# Substitutions in a minibinder against a GUN4 domain-containing protein

The target was a GUN4 domain-containing protein from Leptolyngbyales.

Target sequence: MSQQLPDEHYQTLSNYLESNQWKEADQATTLLMQQSSTDLLILDELWTRFSAGRFGFSIQSQIWQEVGCAIAAPPHYNYSSSWESGDSDFEQEKIDKFAQRVGWINNRSQWVGYEDLNFSLNAPYGHLPIGHGRSMGSLIRRFSYIVAAKNV

Starting binder sequence: PREELERLAREFLRGRIDFQDYARRVARIEGRPLDKELLAEALQIADEVIAKDPEFADALFFDDDDDDQ

Structure prediction before any mutation:
């Protein structure tokens, strides 16, 4: 990389994470993710570092893979199959398993609204950040990128 | 080549190719190595497609935001 992270761009997030202001850190992450200049790997490093590995895109992507959600074409699917067309019902059951593991679905099988999330270190591994959306499209795009970046 | 890069980004966003395959094709088209800078650029292209094409973006995220649940 020819250019380092602009310290001021990420400083507000860093301050919230360092002071254990997890909700504010998530809101700052959401705003940062809406900016095209933001490096998701830097967000992941900050969240991972200040949560001692409890939070971040890395642990979320690890859990995503463990429950069998696709990052690449799954070994059980034909690579040219229609599920790759983007309209497939693929992975809804596995996405629900992911959401259960990270605490986005509660013990009554209901998706937890943003204001009812656990913004503390007592939350499950991978509970935060929520960032810019929890839609399937957002998670696939985000986790596919994080996994790819770690393999280069 | 920008039009082809955006076509590939749409294929990735539709789930037809994974991000690694998409990024490899971007690297090939641009004659660049597959490194973190290239991956970040490939992701930025996808984000720009989402931002400039709200009809495409609505179709992409509609099923995940079903308020009936």
């Amino acid at each position: 990389m020819s250019q380092q992270l602009p310290d001021e761009h990420y400083q507000t997030l860093s301050n919230y994470l360092e002071s254990n202001q997890w909700k504010e850190a998530d809101q700052a992450t959401t705003l940062l993710m809406q900016q095209s200049s933001t490096d998701l790997l830097i967000l992941d490093e900050l969240w991972t570092r200040f949560s001692a590995g409890r939070f971040g895109f890395s642990i979320q992507s690890q859990i995503w893979q463990e429950v069998g959600c696709a990052i690449a074409a799954p070994p059980h699917y034909n690579y040219s199959s229609s599920w790759e067309s983007g309209d497939s019902d693929f992975e809804q059951e596995k996405i629900d398993k992911f959401a259960q593991r990270v605490g986005w679905i509660n013990n009554r099988s209901q998706w937890v609204g943003y204001e009812d999330l656990n913004f503390s270190l007592n939350a499950p591994y991978g509970h935060l950040p929520i960032g810019h959306g929890r839609s399937m499209g957002s998670l696939i795009r985000r986790f596919s990128y994080i996994v790819a970046a770690k393999n280069v | 080549p920008r039009e082809e890069l955006e076509r590939l980004a749409r294929e990735f966003l539709r789930g037809r190719i994974d991000f690694q395959d998409y990024a490899r094709r971007v690297a090939r088209i641009e004659g660049r190595p597959l490194d973190k800078e290239l991956l970040a650029e490939a992701l930025q292209i996808a984000d720009e497609v989402i931002a400039k094409d709200p009809e495409f973006a609505d179709a992409l995220f509609f099923d995940d935001d079903d308020d009936d649940q």

All structures and outcomes described here were predicted by computer, and none was measured.

1. The first substitution, F19V, replaced a phenylalanine in the binder's second helix that lay against target S144, Y145 and A148. The modelled interface deteriorated, so the starting design remained the parent, the best design so far and the basis for the next step. The variant could not be placed reliably on the target. Valine was probably unable to cover the surface occupied by the broad aromatic ring.

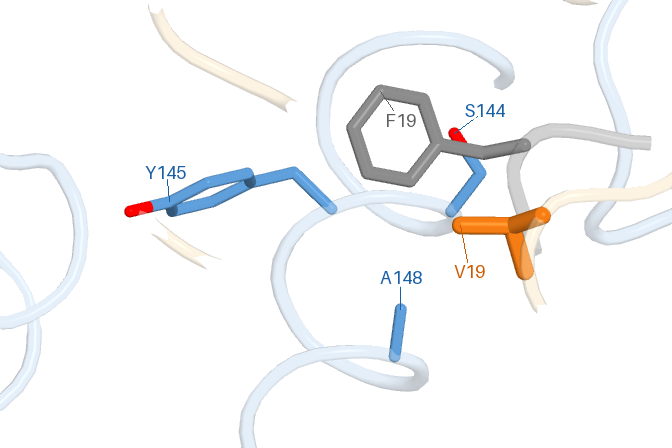
F19V is shown with the old side chain in gray, the new one in orange, and target S144, Y145 and A148 in blue. Here and below, any dashes link polar atoms that lie close in one sampled model; some don't hold up in repeat predictions, and the text doesn't count them.

2. D35L altered a binder loop residue that only grazed target V152. The substitution was predicted to be harmful, and no dependable binding arrangement emerged. So slight a contact did not explain the loss. Aspartate often caps the start of a helix, and D35, just ahead of the third helix, may have supported the binder's own fold.

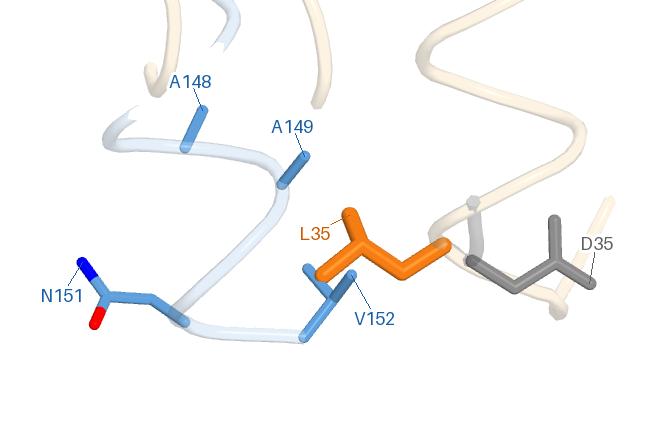
The D35L variant is laid onto the parent's pose, near target A148, A149, N151 and V152.

3. In the binder's first helix, L13N replaced a leucine that rested on target R141. The modelled interface improved, and this variant became the parent. N13 formed a hydrogen bond to R141, and the binder shifted, bringing its D18 against target I71 and giving its F19 a backbone hydrogen bond to target S144. A small polar amide plausibly suited the charged end of the arginine, although the repositioning may have contributed as well.

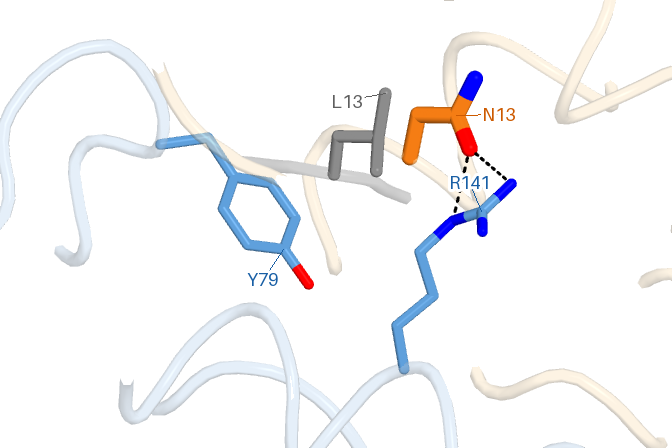
L13N is shown beside target Y79 and R141.

4. L43I exchanged a leucine in the binder's third helix, in contact with target Y145, for its isomer. This was predicted to destabilize the complex severely, and the binder's position became uncertain. Size and hydrophobicity were essentially unchanged, which pointed to shape: isoleucine branches next to the backbone and may have fitted poorly between the helix and the tyrosine.

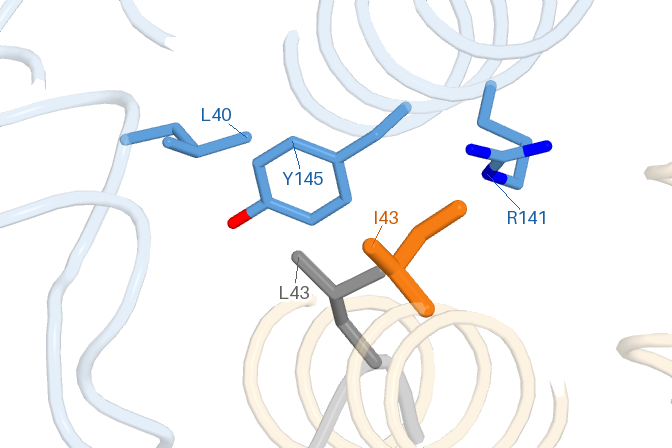
L43I is shown with target L40, R141 and Y145.

5. D35E lengthened the binder's loop aspartate, at the fringe of target V152, by one methylene group. The modelled interface deteriorated sharply, leaving no trustworthy pose to inspect. Retaining the negative charge was evidently not enough. The contacts again offered no explanation, but the result was consistent with a structural role for the short aspartate side chain.

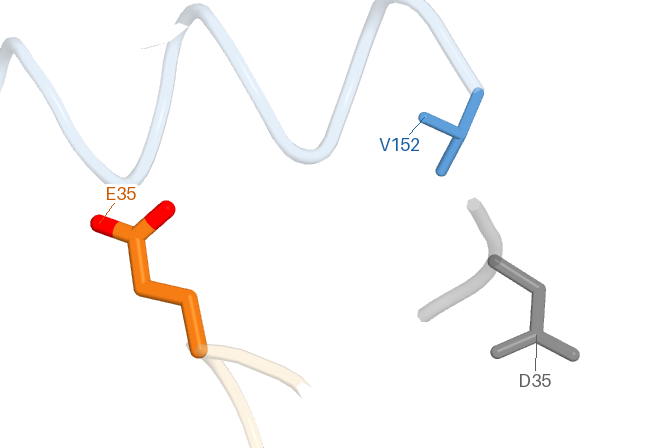
The D35E variant is superimposed on the parent's pose, next to target V152.

6. F19L put leucine in place of the binder ring that touched target S144, Y145 and A148, at a position that also made a backbone hydrogen bond to S144. It was predicted to be very harmful. No convincing placement was found, suggesting that even a sizeable aliphatic group could not stand in for the flat face of phenylalanine.

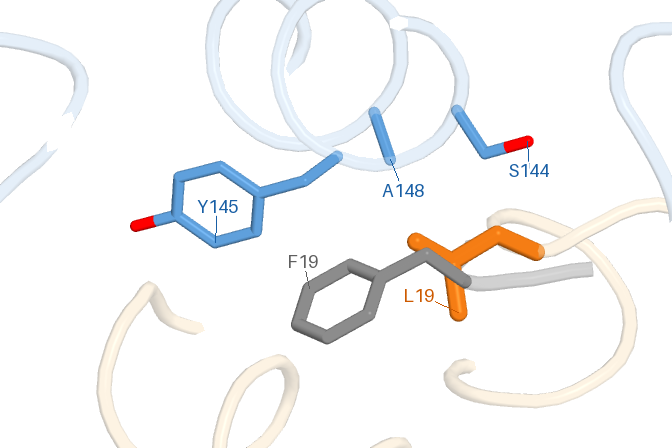
F19L is shown against target S144, Y145 and A148.

7. In the binder's first helix, F12Q replaced a phenylalanine lying against target R141. The modelled interface deteriorated greatly, and the variant had no well-defined place on the target. An aromatic ring can pack along an arginine and interact favorably with its positive charge, whereas the flexible glutamine probably gave too little of that support.

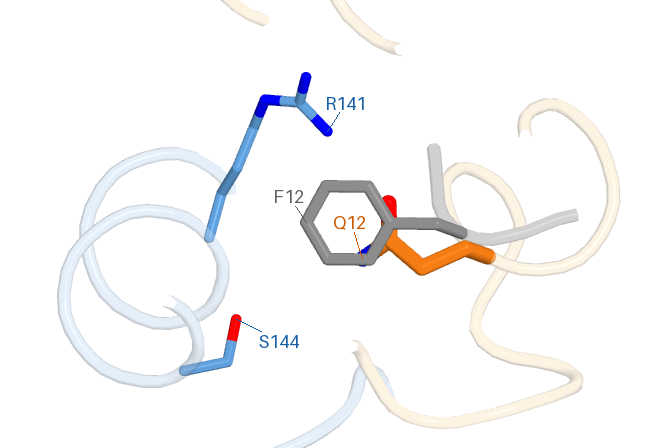
F12Q is shown near target R141 and S144.

8. L39I changed a leucine in the binder's third helix that was nestled among target A148, A149 and V152. The substitution was predicted to destabilize the complex. In a shifted pose, I39 touched Y145 and V152 but neither alanine. Binder L34 also left V152, while binder L60 gained a backbone hydrogen bond to target S135. Leucine's shape seemed the better match for the small hydrophobic patch.

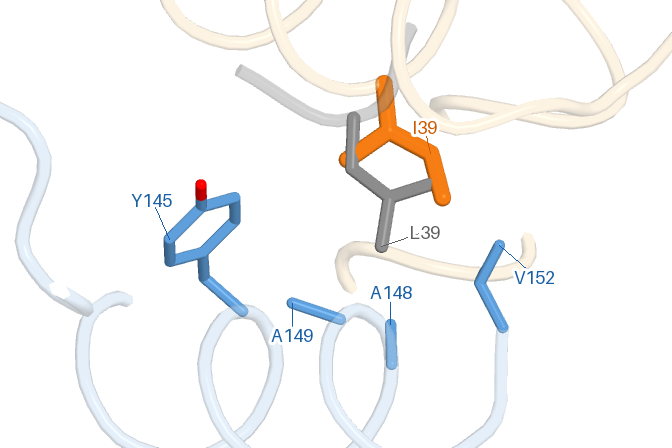
L39I is shown among target Y145, A148, A149 and V152.

9. D18G removed the binder loop side chain that leaned on target I71. The modelled interface deteriorated. G18 merely brushed target I71, A72 and S144, and as the binder moved, its F61 lost contact with target R141 and its L60 gained a backbone hydrogen bond to target S135. Reduced packing and a more flexible loop were both plausible causes.

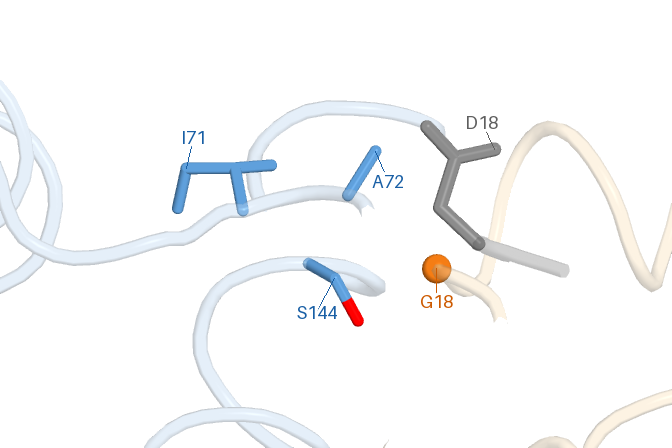
D18G is shown with target I71, A72 and S144.

10. L39Q introduced an amide where the binder's leucine met target A148, A149 and V152. It was predicted to be strongly harmful, and the complex could not be modelled with confidence. These target side chains offer no hydrogen-bonding partners, so burying glutamine against them would probably have cost its interactions with water for little return.

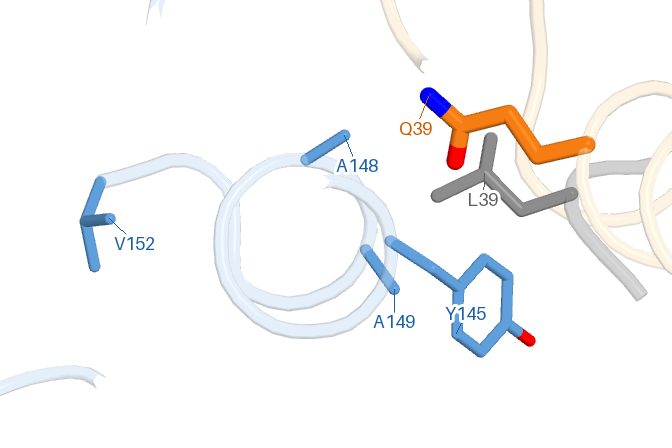
L39Q is shown facing target Y145, A148, A149 and V152.

11. At the start of the binder's third helix, K36I replaced a lysine that touched target L41 and V152. The modelled interface deteriorated. I36 kept both partners, but the pose changed. Binder N13 gained a backbone hydrogen bond to target Y79, and binder L39 and L43 reached target Y145 and R141, respectively. In exchange, binder D18 and L34 left target I71 and V152, and binder F19 lost its hydrogen bond to target S144. The rearrangement apparently cost more than the added hydrophobicity returned.

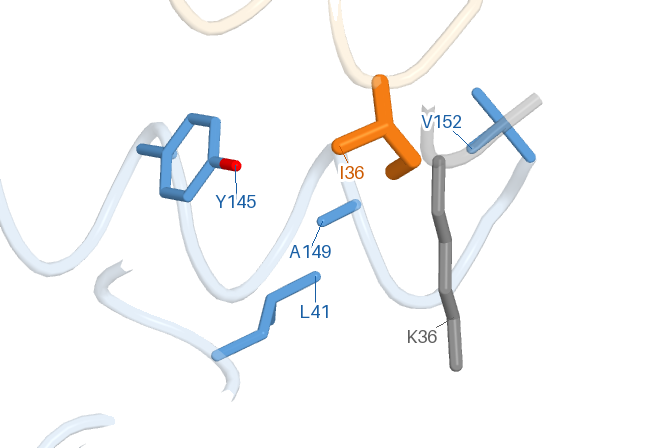
K36I is shown alongside target L41, Y145, A149 and V152.

12. L39R placed arginine at the binder position that contacted target A148, A149 and V152. A large destabilization of the complex was predicted, with no credible docking arrangement. The long, charged side chain was probably a poor match for this nonpolar patch in both size and chemistry.

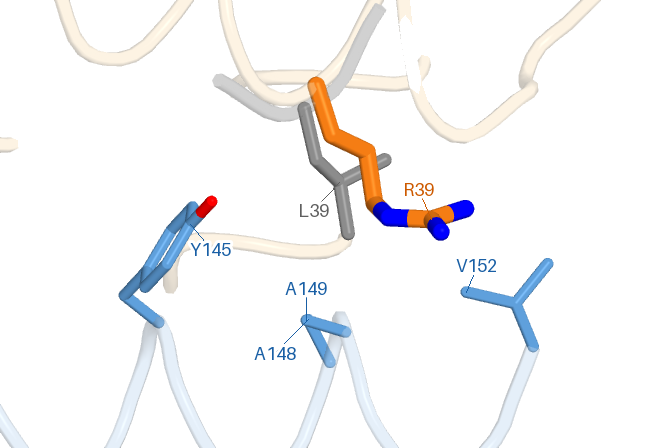
L39R is shown with target Y145, A148, A149 and V152.

13. F19T substituted threonine for the binder phenylalanine that covered target S144, Y145 and A148 and made a backbone hydrogen bond to S144. The modelled interface deteriorated markedly, and the binding geometry was left unresolved. As with valine and leucine, loss of the ring was the likeliest cause, and a hydroxyl group did not compensate.

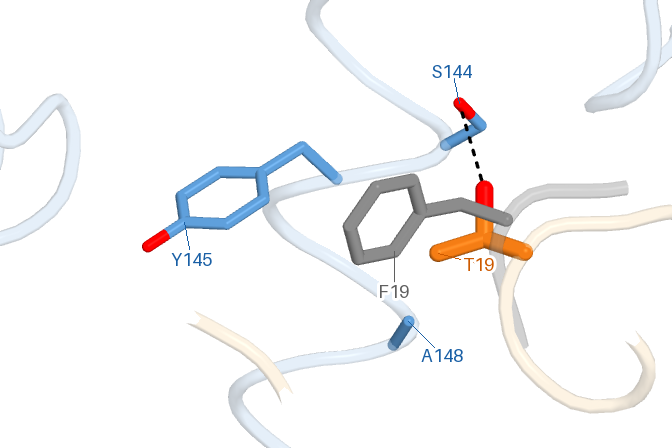
F19T is shown beside target S144, Y145 and A148.

14. A59E changed an alanine in the binder's fourth helix that had no consistent contact with the target. It was predicted to be helpful and joined L13N in the new parent. E59 reached target S80, while binder F61 lost its contact with target R141. The longer, polar side chain probably engaged a part of the surface that alanine could not reach.

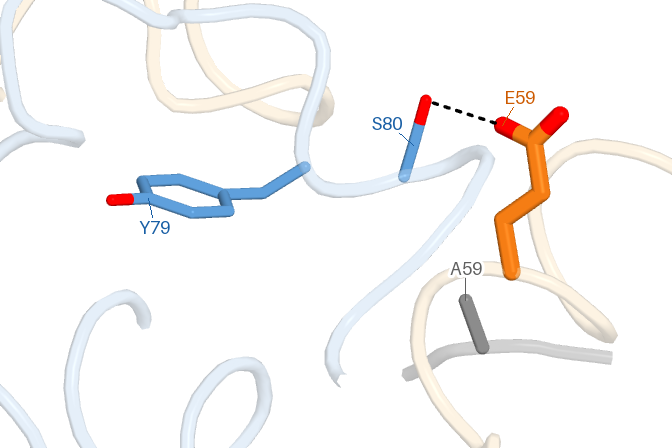
A59E is shown near target Y79 and S80.

15. L43H put histidine in place of the binder leucine that rested on target Y145. The substitution was predicted to stabilize the complex greatly, and the variant became the parent. H43 kept the Y145 contact and added target L40, while binder F12 gained target S144. Binder N13 traded its earlier hydrogen bond to target R141 for a backbone hydrogen bond and packing, and binder D47 lost its salt bridge to that arginine. The flat imidazole ring may have fitted between L40 and Y145 better than leucine did, allowing the rest of the interface to resettle.

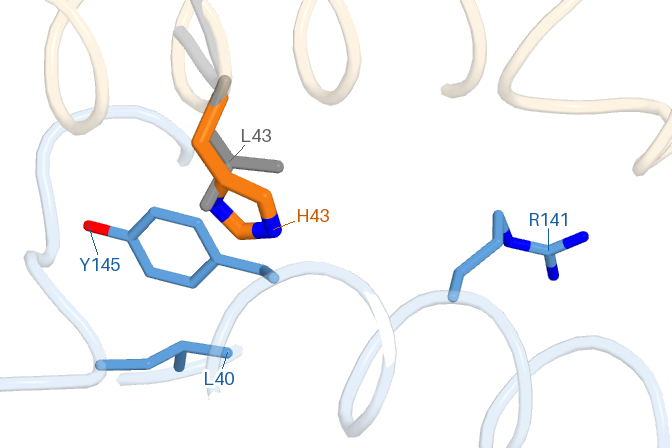
L43H is shown among target L40, R141 and Y145.

16. F12Q was tried again in this parent, where the binder's ring touched both target R141 and S144. The modelled interface deteriorated severely. Q12 only skimmed S144, and the displaced binder lost the contact between its I50 and R141. New contacts did not make up the deficit: binder E59 formed a backbone-to-backbone hydrogen bond with target S80, and binder F61 and F62 met R141 and S80, respectively. The same outcome in two parents strengthened the case for an aromatic anchor here.

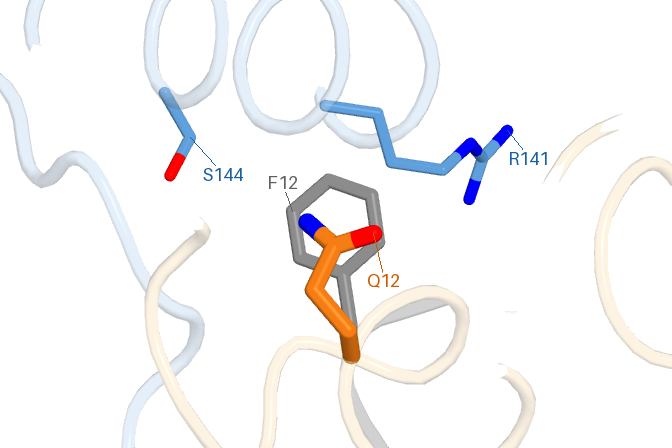
F12Q is shown with target R141 and S144.

17. D68E lengthened an acidic residue in the binder's fifth helix that made no lasting contact with the target. It was predicted to be harmless but brought no gain, and the parent was retained. E68 likewise found no steady partner, as might be expected for a conservative change outside the interface.

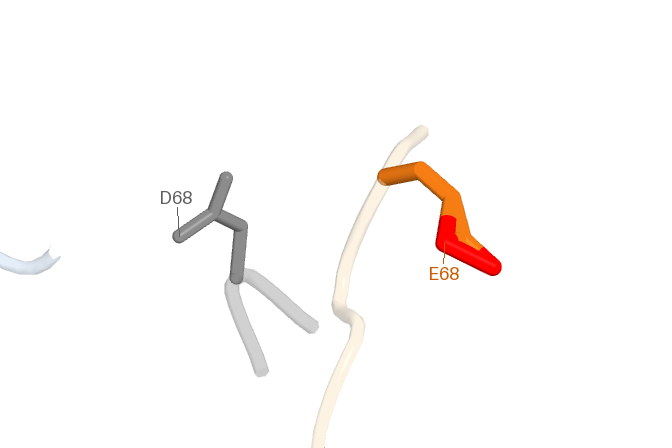
D68E is shown with the old binder laid onto the new pose and no target residue near enough to draw.

18. I17L altered a binder loop residue in glancing contact with target A72. The modelled interface was essentially unchanged in quality, and the substitution was not carried forward. L17 remained just as marginal a contact, and binder F12 lost its packing against target S144 at no apparent cost. This peripheral position seemed to accommodate either isomer.

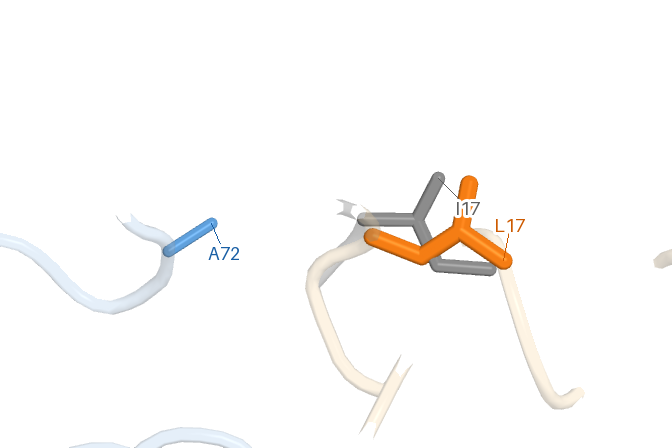
I17L is shown next to target A72.

19. N13Y replaced the binder asparagine that lay against target R141 and shared a backbone hydrogen bond with it. The substitution was predicted to be very harmful. Y13 preserved both interactions, but the binder moved: its F12 left target S144 and its I50 left R141, while its R14 and D63 met target Y79 and S82. The bulky ring probably pushed the binder out of a more favorable position.

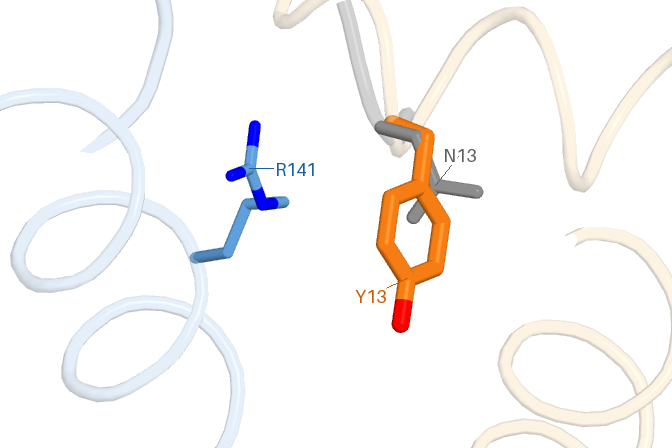
N13Y is shown against target R141.

The best design was the parent established in step 15, carrying L13N/L43H/A59E. Its modelled interface was far better than that of the starting design and was predicted with confidence.

Final binder sequence: PREELERLAREFNRGRIDFQDYARRVARIEGRPLDKELLAEAHQIADEVIAKDPEFADELFFDDDDDDQ

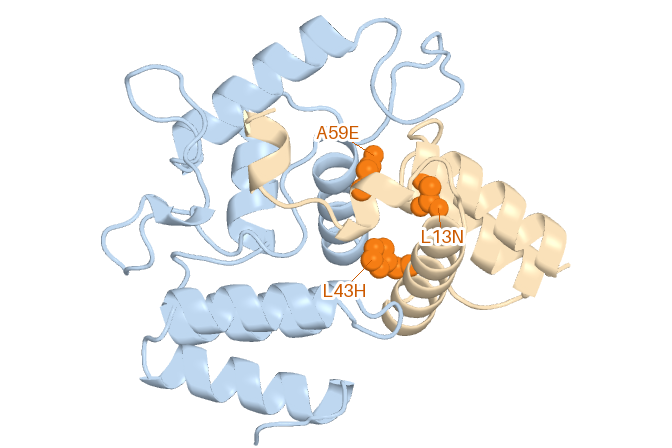
The whole final complex is shown with the target in pale blue, the binder in pale orange, and the side chains changed by L13N/L43H/A59E as orange spheres.

The predictions favored a binder that covered the target's helical surface from R141 to A149, together with nearby V152. Around R141, they favored phenylalanine at binder position 12, a compact, polar asparagine at 13, and glutamate at 59, which formed a salt bridge with the arginine in the final model. Farther along, they favored phenylalanine at binder position 19 against target S144, Y145 and A148, and leucine at 39 against target A148, A149 and V152. Histidine at binder position 43, touching target L40 and Y145, gave the largest predicted gain. At the edges, binder D18, D35 and K36 were each preferred to the alternatives tried. Other final contacts, such as the salt bridge between binder D64 and target R134, went untested.

The changes to avoid in the binder, according to these predictions, were loss of the ring at 12 or 19, a bulky ring at 13, polarity or charge at 39, and branching next to the backbone at 39 or 43. Even isomers were not interchangeable in the closely packed part of the modelled interface, and conservative substitutions proved neutral only at positions 17 and 68, which had little or no contact with the target.